Substitutions in a nanobody against an actinomycete endoribonuclease L-PSP

The target was endoribonuclease L-PSP from Actinomycetes.

Target sequence: MTDTSPVFSPSRTATGTLVFISGQLPVDVDGTVPPDIAAQTKLVLDNIETKLDEHGLDWTAVVKLTYFLRDIDDLEAVREILRSVLPQPRPAASLVEVSNLVNPHCKLEIDAIAQANAA

Starting nanobody (numbered sequentially along the chain): QVQLQESGGGLVQAGDSLRLSCAASGRTSGIKSMGWFRQAPGKEREFVAASGIVEYYADSVKGRFTISRNNAKNTVYLQMNSLKPEDTAVYYCVASLKSALMLYRDENAADYWGQGTQVTVSS

A model of the two together, with the target as the first chain:
């Protein structure tokens, strides 16, 4: 809980095949959105990890994340979980507050860009 | 290259609790999730629970079983409360290089399997 390291890199390079992961919403296997921001963040990251697995990738392959938050006051709760999941070096990142997401129960959405090297 | 060692199985009465443990050793750095499957006599092996970024449970055990992990010890636990005779099975620890969601969806996502520990619940 006391890790305060940055959750992003200022920049990252990528080569080879790019994998674009559409924005993931915090929807579980039953189609339910939990009310808690920490549970929602974990679900989004779990969904991204599953997309990475489908390409044979892990979090070290992720070069960019974009975070869409409904409420910027949730930022520190989200960052705490990101620090526990993201490896070093961190992905580059953009983070913005938005007025709405497609599902009004969602507090966040995250998309990702990853790299896969053919050889 | 990963070895899994289960412990904590045994014979108990209906309504009792048991706690299973599973320690992973070897090249554990790539493990994304750990979990449990079970196989009752004459039945197909079924998913019980998995732990990763998110925890997943089979419907038959939700509310009664709790999975937890100690990452520093590479150990996963299954707290089994309110045991029923239909919980009688060999319980297998698994570890995966994929997410817990992948284990929940497909047992072939389990890369490593323990030898299993017997749980017997008498009525």

All the structures and binding effects below were computed by a prediction model, and none was measured at the bench.

The first mutant combined Tyr56His in CDR2 with Ser99Gly in CDR3, and it ranked higher than the starting nanobody. His56 kept the hydrogen bond that tyrosine had made to target Asp46, though it no longer lay against target Val29. Gly99 retained a backbone hydrogen bond to target Asp53 but gave up serine's side-chain bonds to Thr50 and Asp53 and its contact with Glu49. The binder's Met102 also lost touch with Thr50. These losses do not explain the gain, and neither substitution can be credited alone. Both were carried forward in the reference, the best design so far.

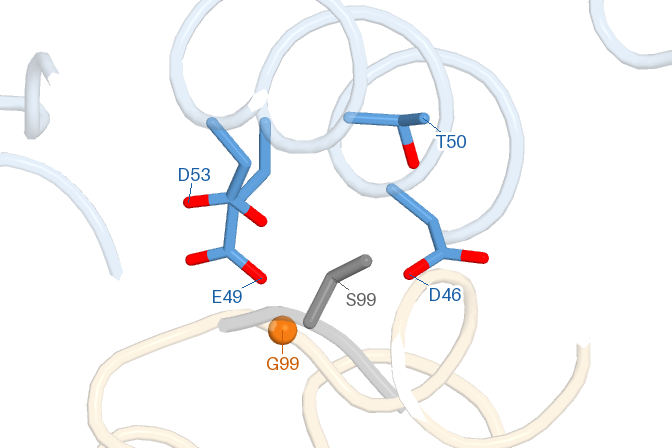
Ser99Gly near target Asp46, Glu49, Thr50 and Asp53, with the old side chain in gray, the new one in orange and target residues in blue. The close-ups each come from a single predicted structure, whose polar contacts are dashed; the text counts only contacts that most of the models share.

Met102Phe, in CDR3, made a much poorer predicted binder. Methionine had rested on target Asp53, and phenylalanine reached Thr50 as well, while the neighbouring Leu101 picked up target Val29. However, binder His56 lost its hydrogen bond to Asp46, and binder Arg105 lost a salt bridge to target Glu54. The rigid ring may have shifted the nanobody enough to trade polar bonds for less useful packing.

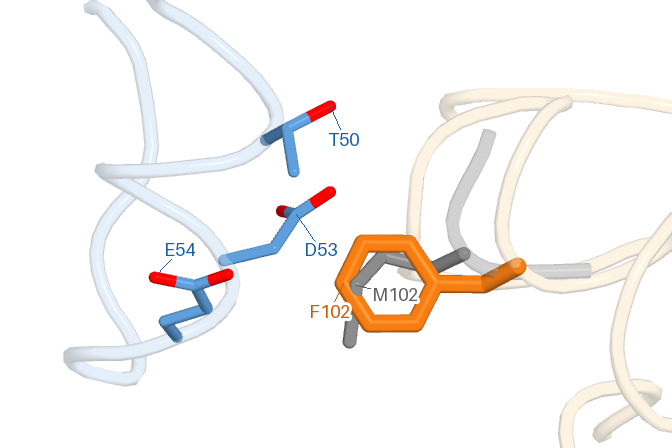
Met102Phe with target Thr50, Asp53 and Glu54.

Lys32Asn in CDR1, together with Lys98Tyr in CDR3, was predicted to be strongly deleterious. Lys32 had formed a salt bridge with target Asp53, donated a hydrogen bond to the backbone of Leu57 and lain against Glu49 and Asp58. Lys98 had also touched Asp53. The mutant could not be placed reliably on the target. Removing two positive charges beside such an acidic patch is a plausible cause, although the share of each is unknown.

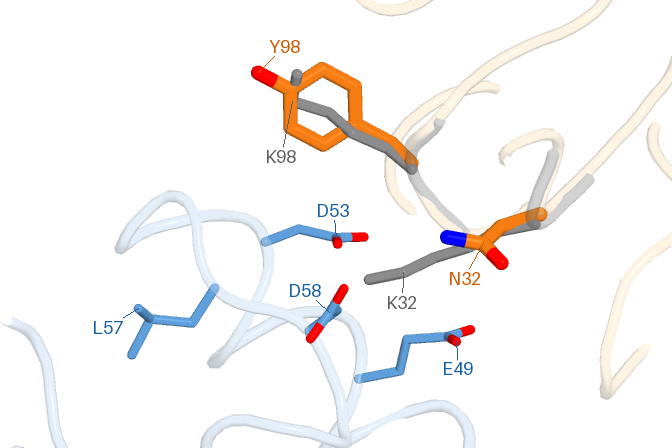
Lys32Asn and Lys98Tyr with target Glu49, Asp53, Leu57 and Asp58.

With Gly99Tyr, the modelled interaction got stronger. Glycine had offered only its backbone bond to target Asp53. Tyrosine kept that bond, packed against Glu49, Asp53, Asp58 and Trp59, and added a hydrogen bond to the Trp59 backbone. Elsewhere, target Asp46 gained contact with binder Leu101 and lost it with binder Ile53, and the Arg105 bridge to target Glu54 disappeared. A large ring with a polar tip seems well suited to this spot, where it can both cover surface and reach an exposed backbone group. Tyr99 joined the reference.

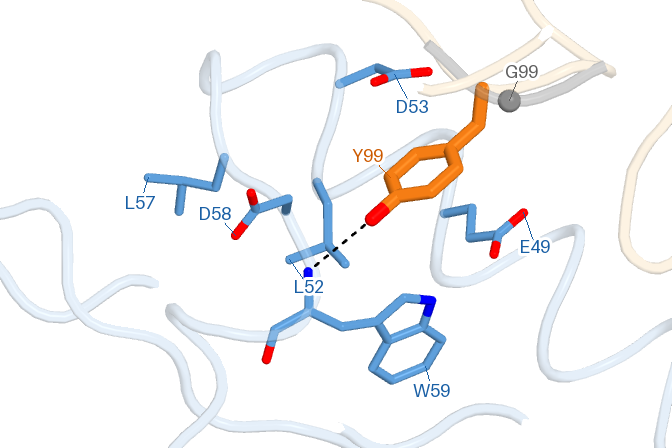
Gly99Tyr with target Glu49, Leu52, Asp53, Leu57, Asp58 and Trp59.

Tyr99Ser, which restored the starting residue, ranked far below the new reference. Serine again bonded to target Thr50 and Asp53 and touched Glu49, but it fell short of Asp58 and Trp59. Binder Lys32 lost its bond to the Leu57 backbone, and Leu101 came away from Asp46. The return of the Ile53 contact with Asp46 and of the Arg105 salt bridge did not compensate, which suggests that tyrosine's reach mattered more than serine's local hydrogen bonds.

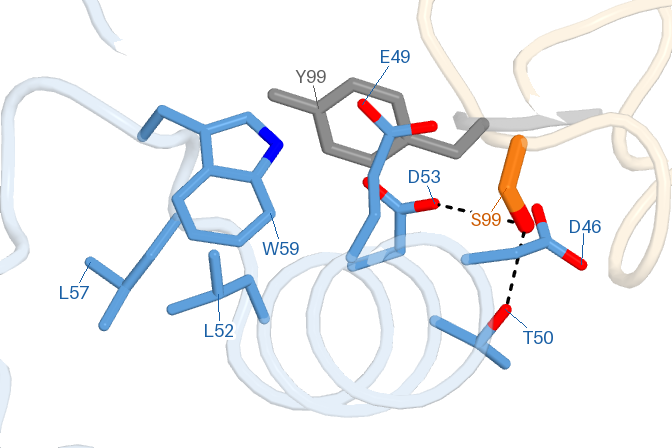
Tyr99Ser with target Asp46, Glu49, Thr50, Leu52, Asp53, Leu57 and Trp59.

Pairing Tyr99Ser with Leu101Ala was also far inferior by the score. Serine made the same exchange of contacts as before, and alanine only grazed target Asp46 and Thr50, where leucine had packed against both. Binder Lys32 gained contact with Glu49, while Ile53 and Arg105 again recovered their partners. Since Tyr99Ser was already very costly alone, this mutant said little about the value of Leu101.

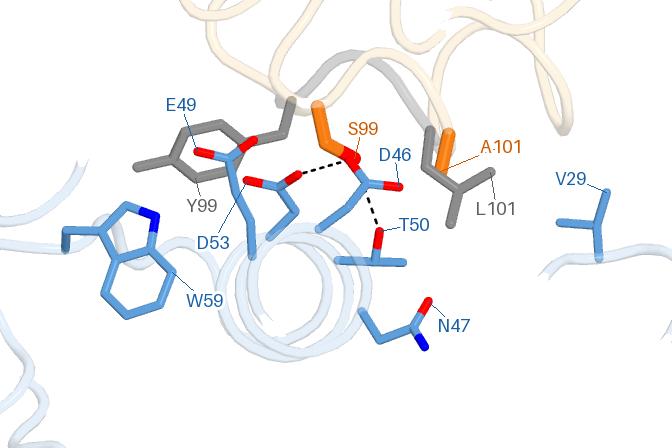
Tyr99Ser and Leu101Ala with target Val29, Asp46, Asn47, Glu49, Thr50, Asp53 and Trp59.

Met102Thr was predicted to be beneficial. In this reference, methionine lay against target Thr50 and Asp53 without bonding to either. Threonine let go of Thr50, stayed against Asp53 and formed a hydrogen bond to it. A short hydroxyl-bearing side chain is a natural partner for a carboxylate. Together with the phenylalanine result, this suggested that position 102 benefited more from a compact polar group than from hydrophobic bulk. Thr102 was carried forward.

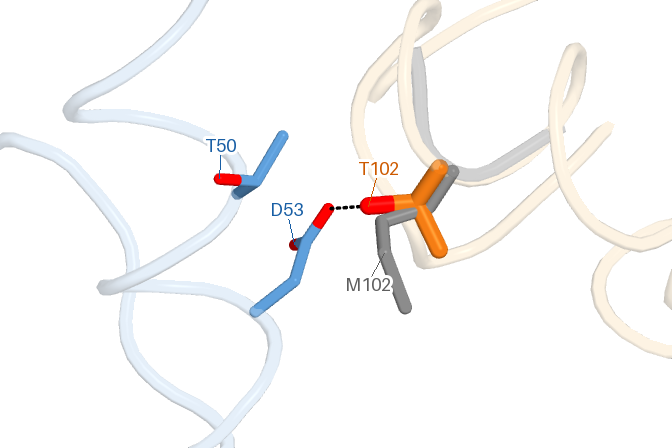
Met102Thr with target Thr50 and Asp53.

The combination of Lys32Tyr and His56Tyr ranked much lower, and the model found no dependable binding arrangement for it. In the reference, Lys32 bridged to target Asp53 and bonded to the Leu57 backbone, while His56 bonded to Asp46. Tyrosine at 56 had made that same Asp46 bond in the starting nanobody, so the lost lysine charge is the likelier culprit. The two substitutions were not separated here, however.

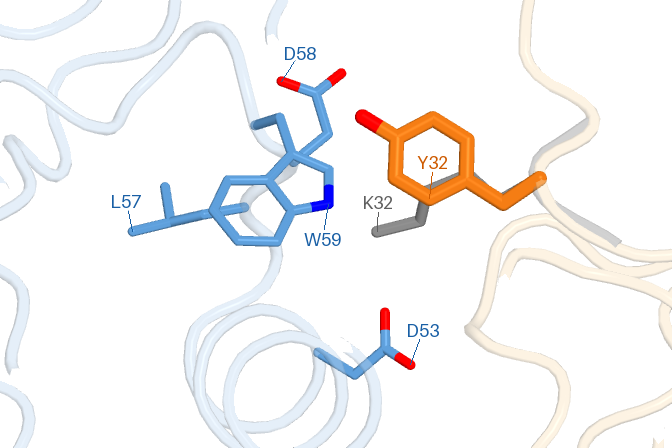
Lys32Tyr, laid onto the reference pose, with target Asp53, Leu57, Asp58 and Trp59.

Tyr104Phe, in CDR3, gave a far weaker modelled interaction. Tyrosine had packed on Val29 in a target loop, and with phenylalanine the nanobody's placement became uncertain. Only a hydroxyl was removed, and it had no evident hydrogen bond to the target, so the contacts do not account for so large an effect.

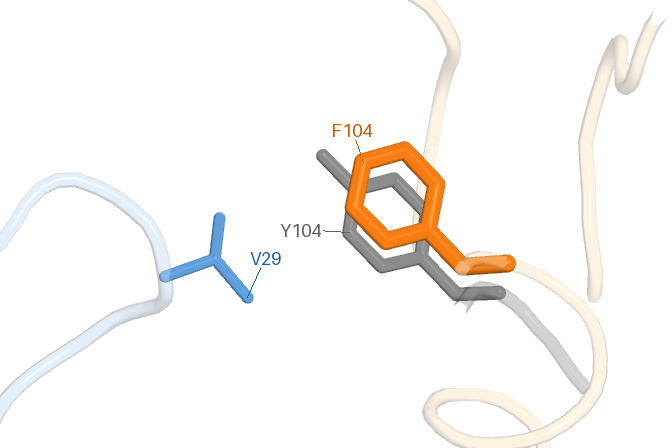
Tyr104Phe, laid onto the reference pose, with target Val29.

At the adjacent position, Arg105Asn was predicted to be highly deleterious. Arginine only brushed target Thr50 in this reference, yet the mutant yielded no trustworthy complex. Direct contacts offer little explanation. Arginine may have helped through its charge near an acidic surface, or by supporting the shape of CDR3.

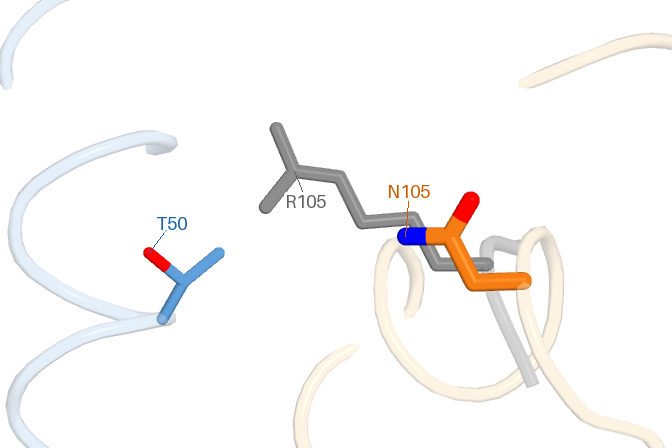
Arg105Asn, laid onto the reference pose, with target Thr50.

Val54Thr, in CDR2, was a poorer predicted binder. Valine had sat against Lys42, Leu43 and Asp46 on the target helix. Threonine, similar in shape but polar, gained a hydrogen bond to Asp46 and lost the Leu43 contact. The salt bridge between the binder's framework Lys62 and target Asp30 also broke. The new bond apparently did not repay those losses.

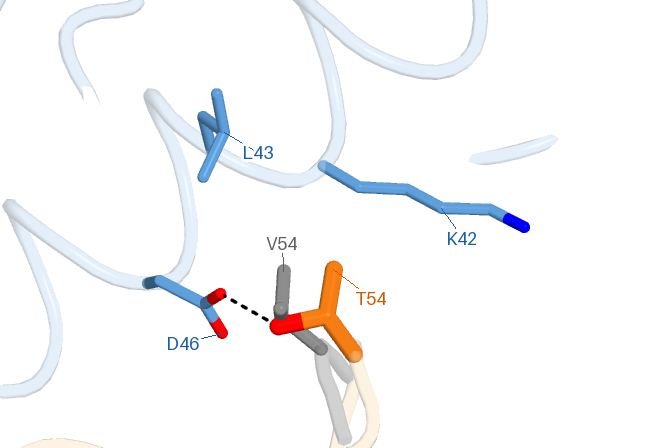
Val54Thr with target Lys42, Leu43 and Asp46.

Tyr99Glu was far inferior to the reference by the score. By this stage, tyrosine lay against target Leu52 as well as Glu49, Asp53, Asp58 and Trp59, and it still made its bonds to Asp53 and the Trp59 backbone. With glutamate, the model could not settle on a convincing complex. The substitution removed the ring and put a negative charge among the target's carboxylates, and both changes probably hurt.

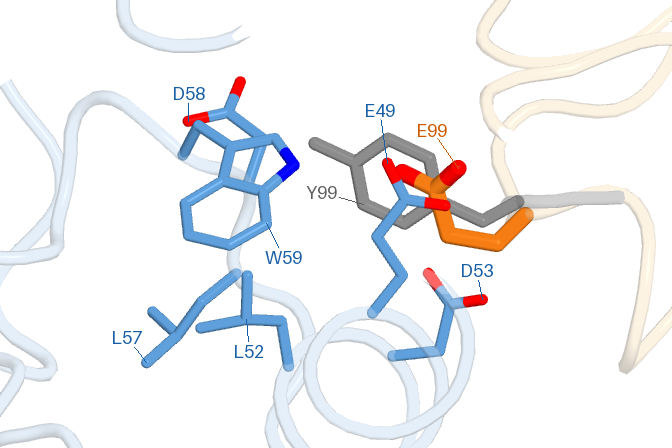
Tyr99Glu, laid onto the reference pose, with target Glu49, Leu52, Asp53, Leu57, Asp58 and Trp59.

Val54Ile ranked lower than the reference. Isoleucine touched the same target residues as valine, namely Lys42, Leu43 and Asp46, but the bridge from binder Lys62 to target Asp30 was lost, just as with threonine. Being hydrophobic was therefore not enough. Even small changes in size or polarity here may alter how the nearby framework meets the target.

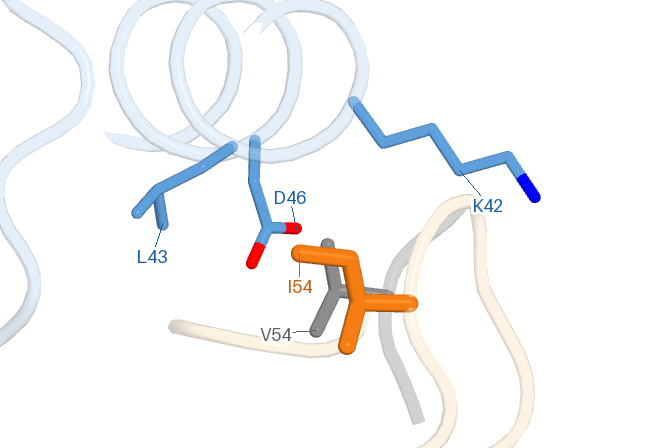
Val54Ile with target Lys42, Leu43 and Asp46.

Tyr104Leu weakened the modelled interaction greatly. Leucine kept no consistent contact with the target, whereas tyrosine had reached Val29, and binder Tyr99 slipped off target Leu52. Since phenylalanine had also fared badly, neither a hydrophobic side chain nor a ring alone seemed sufficient. The whole tyrosine may help hold CDR3 in position.

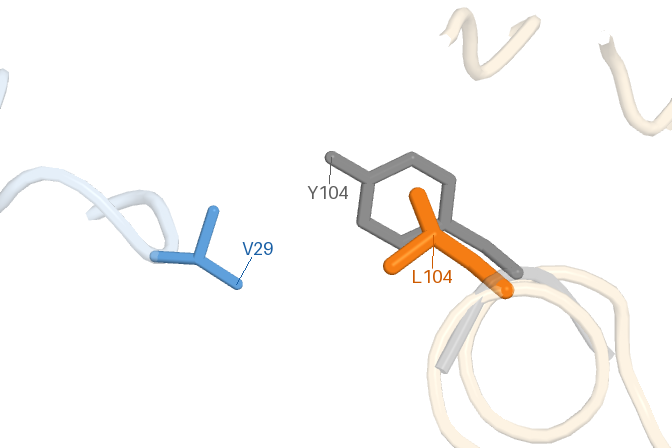
Tyr104Leu with target Val29.

Ile53Phe, in CDR2, produced a much poorer predicted binder. Isoleucine had nestled among target Lys42, Leu45, Glu49 and Val85, all in helices. The mutant had no reliable docked position, possibly because a broad, flat ring could not fit the space occupied by the smaller branched side chain.

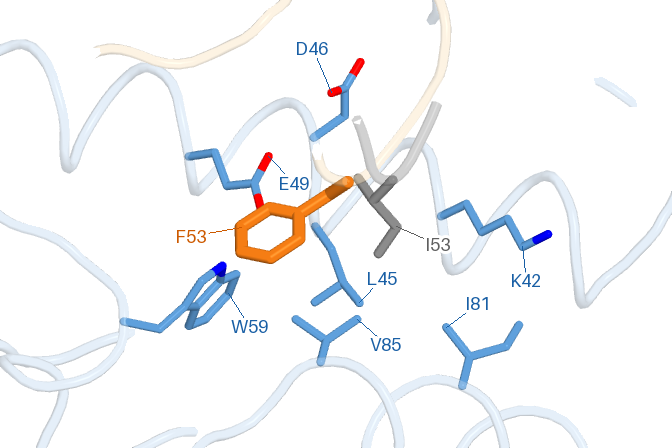
Ile53Phe, laid onto the reference pose, with target Lys42, Leu45, Asp46, Glu49, Trp59, Ile81 and Val85.

The best design overall was the reference established by Met102Thr. It differed from the start by Tyr56His, Ser99Tyr (by way of glycine) and Met102Thr. It ranked far higher than the starting nanobody, and its interface was predicted with confidence.

Final nanobody: QVQLQESGGGLVQAGDSLRLSCAASGRTSGIKSMGWFRQAPGKEREFVAASGIVEHYADSVKGRFTISRNNAKNTVYLQMNSLKPEDTAVYYCVASLKYALTLYRDENAADYWGQGTQVTVSS

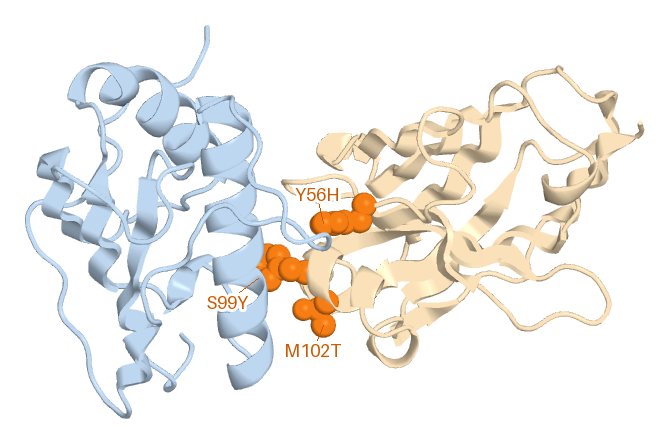
The whole final complex, with the target in pale blue, the binder in pale orange and the side chains that differ from the start as orange spheres.

For this target, the predictions favored a binder that surrounded the acidic helix face around Asp53 with positive charges and hydrogen-bond donors. On the binder, that meant Lys32 for the salt bridge, Lys98 alongside it, a small hydroxyl-bearing residue at 102 and a tyrosine at 99 long enough to reach the target's Trp59 backbone. Further along the helix, they favored compact branched side chains at binder positions 53 and 54, specifically isoleucine and valine, with His56 bonding to target Asp46 and Leu101 resting on Asp46 and Thr50. The evidence for Lys32, His56, Lys98 and Leu101 was less direct, since each was changed only in combination. At the target's Val29 and Asp30 loop, the preferred design kept Tyr104 and the Lys62 salt bridge.

The predictions argued against a small or acidic residue at binder position 99, phenylalanine at 53 or 102, and removing positive charge near the acidic patch. They also discouraged seemingly mild swaps at Val54 and Tyr104, and replacing Arg105 merely because it made so little contact.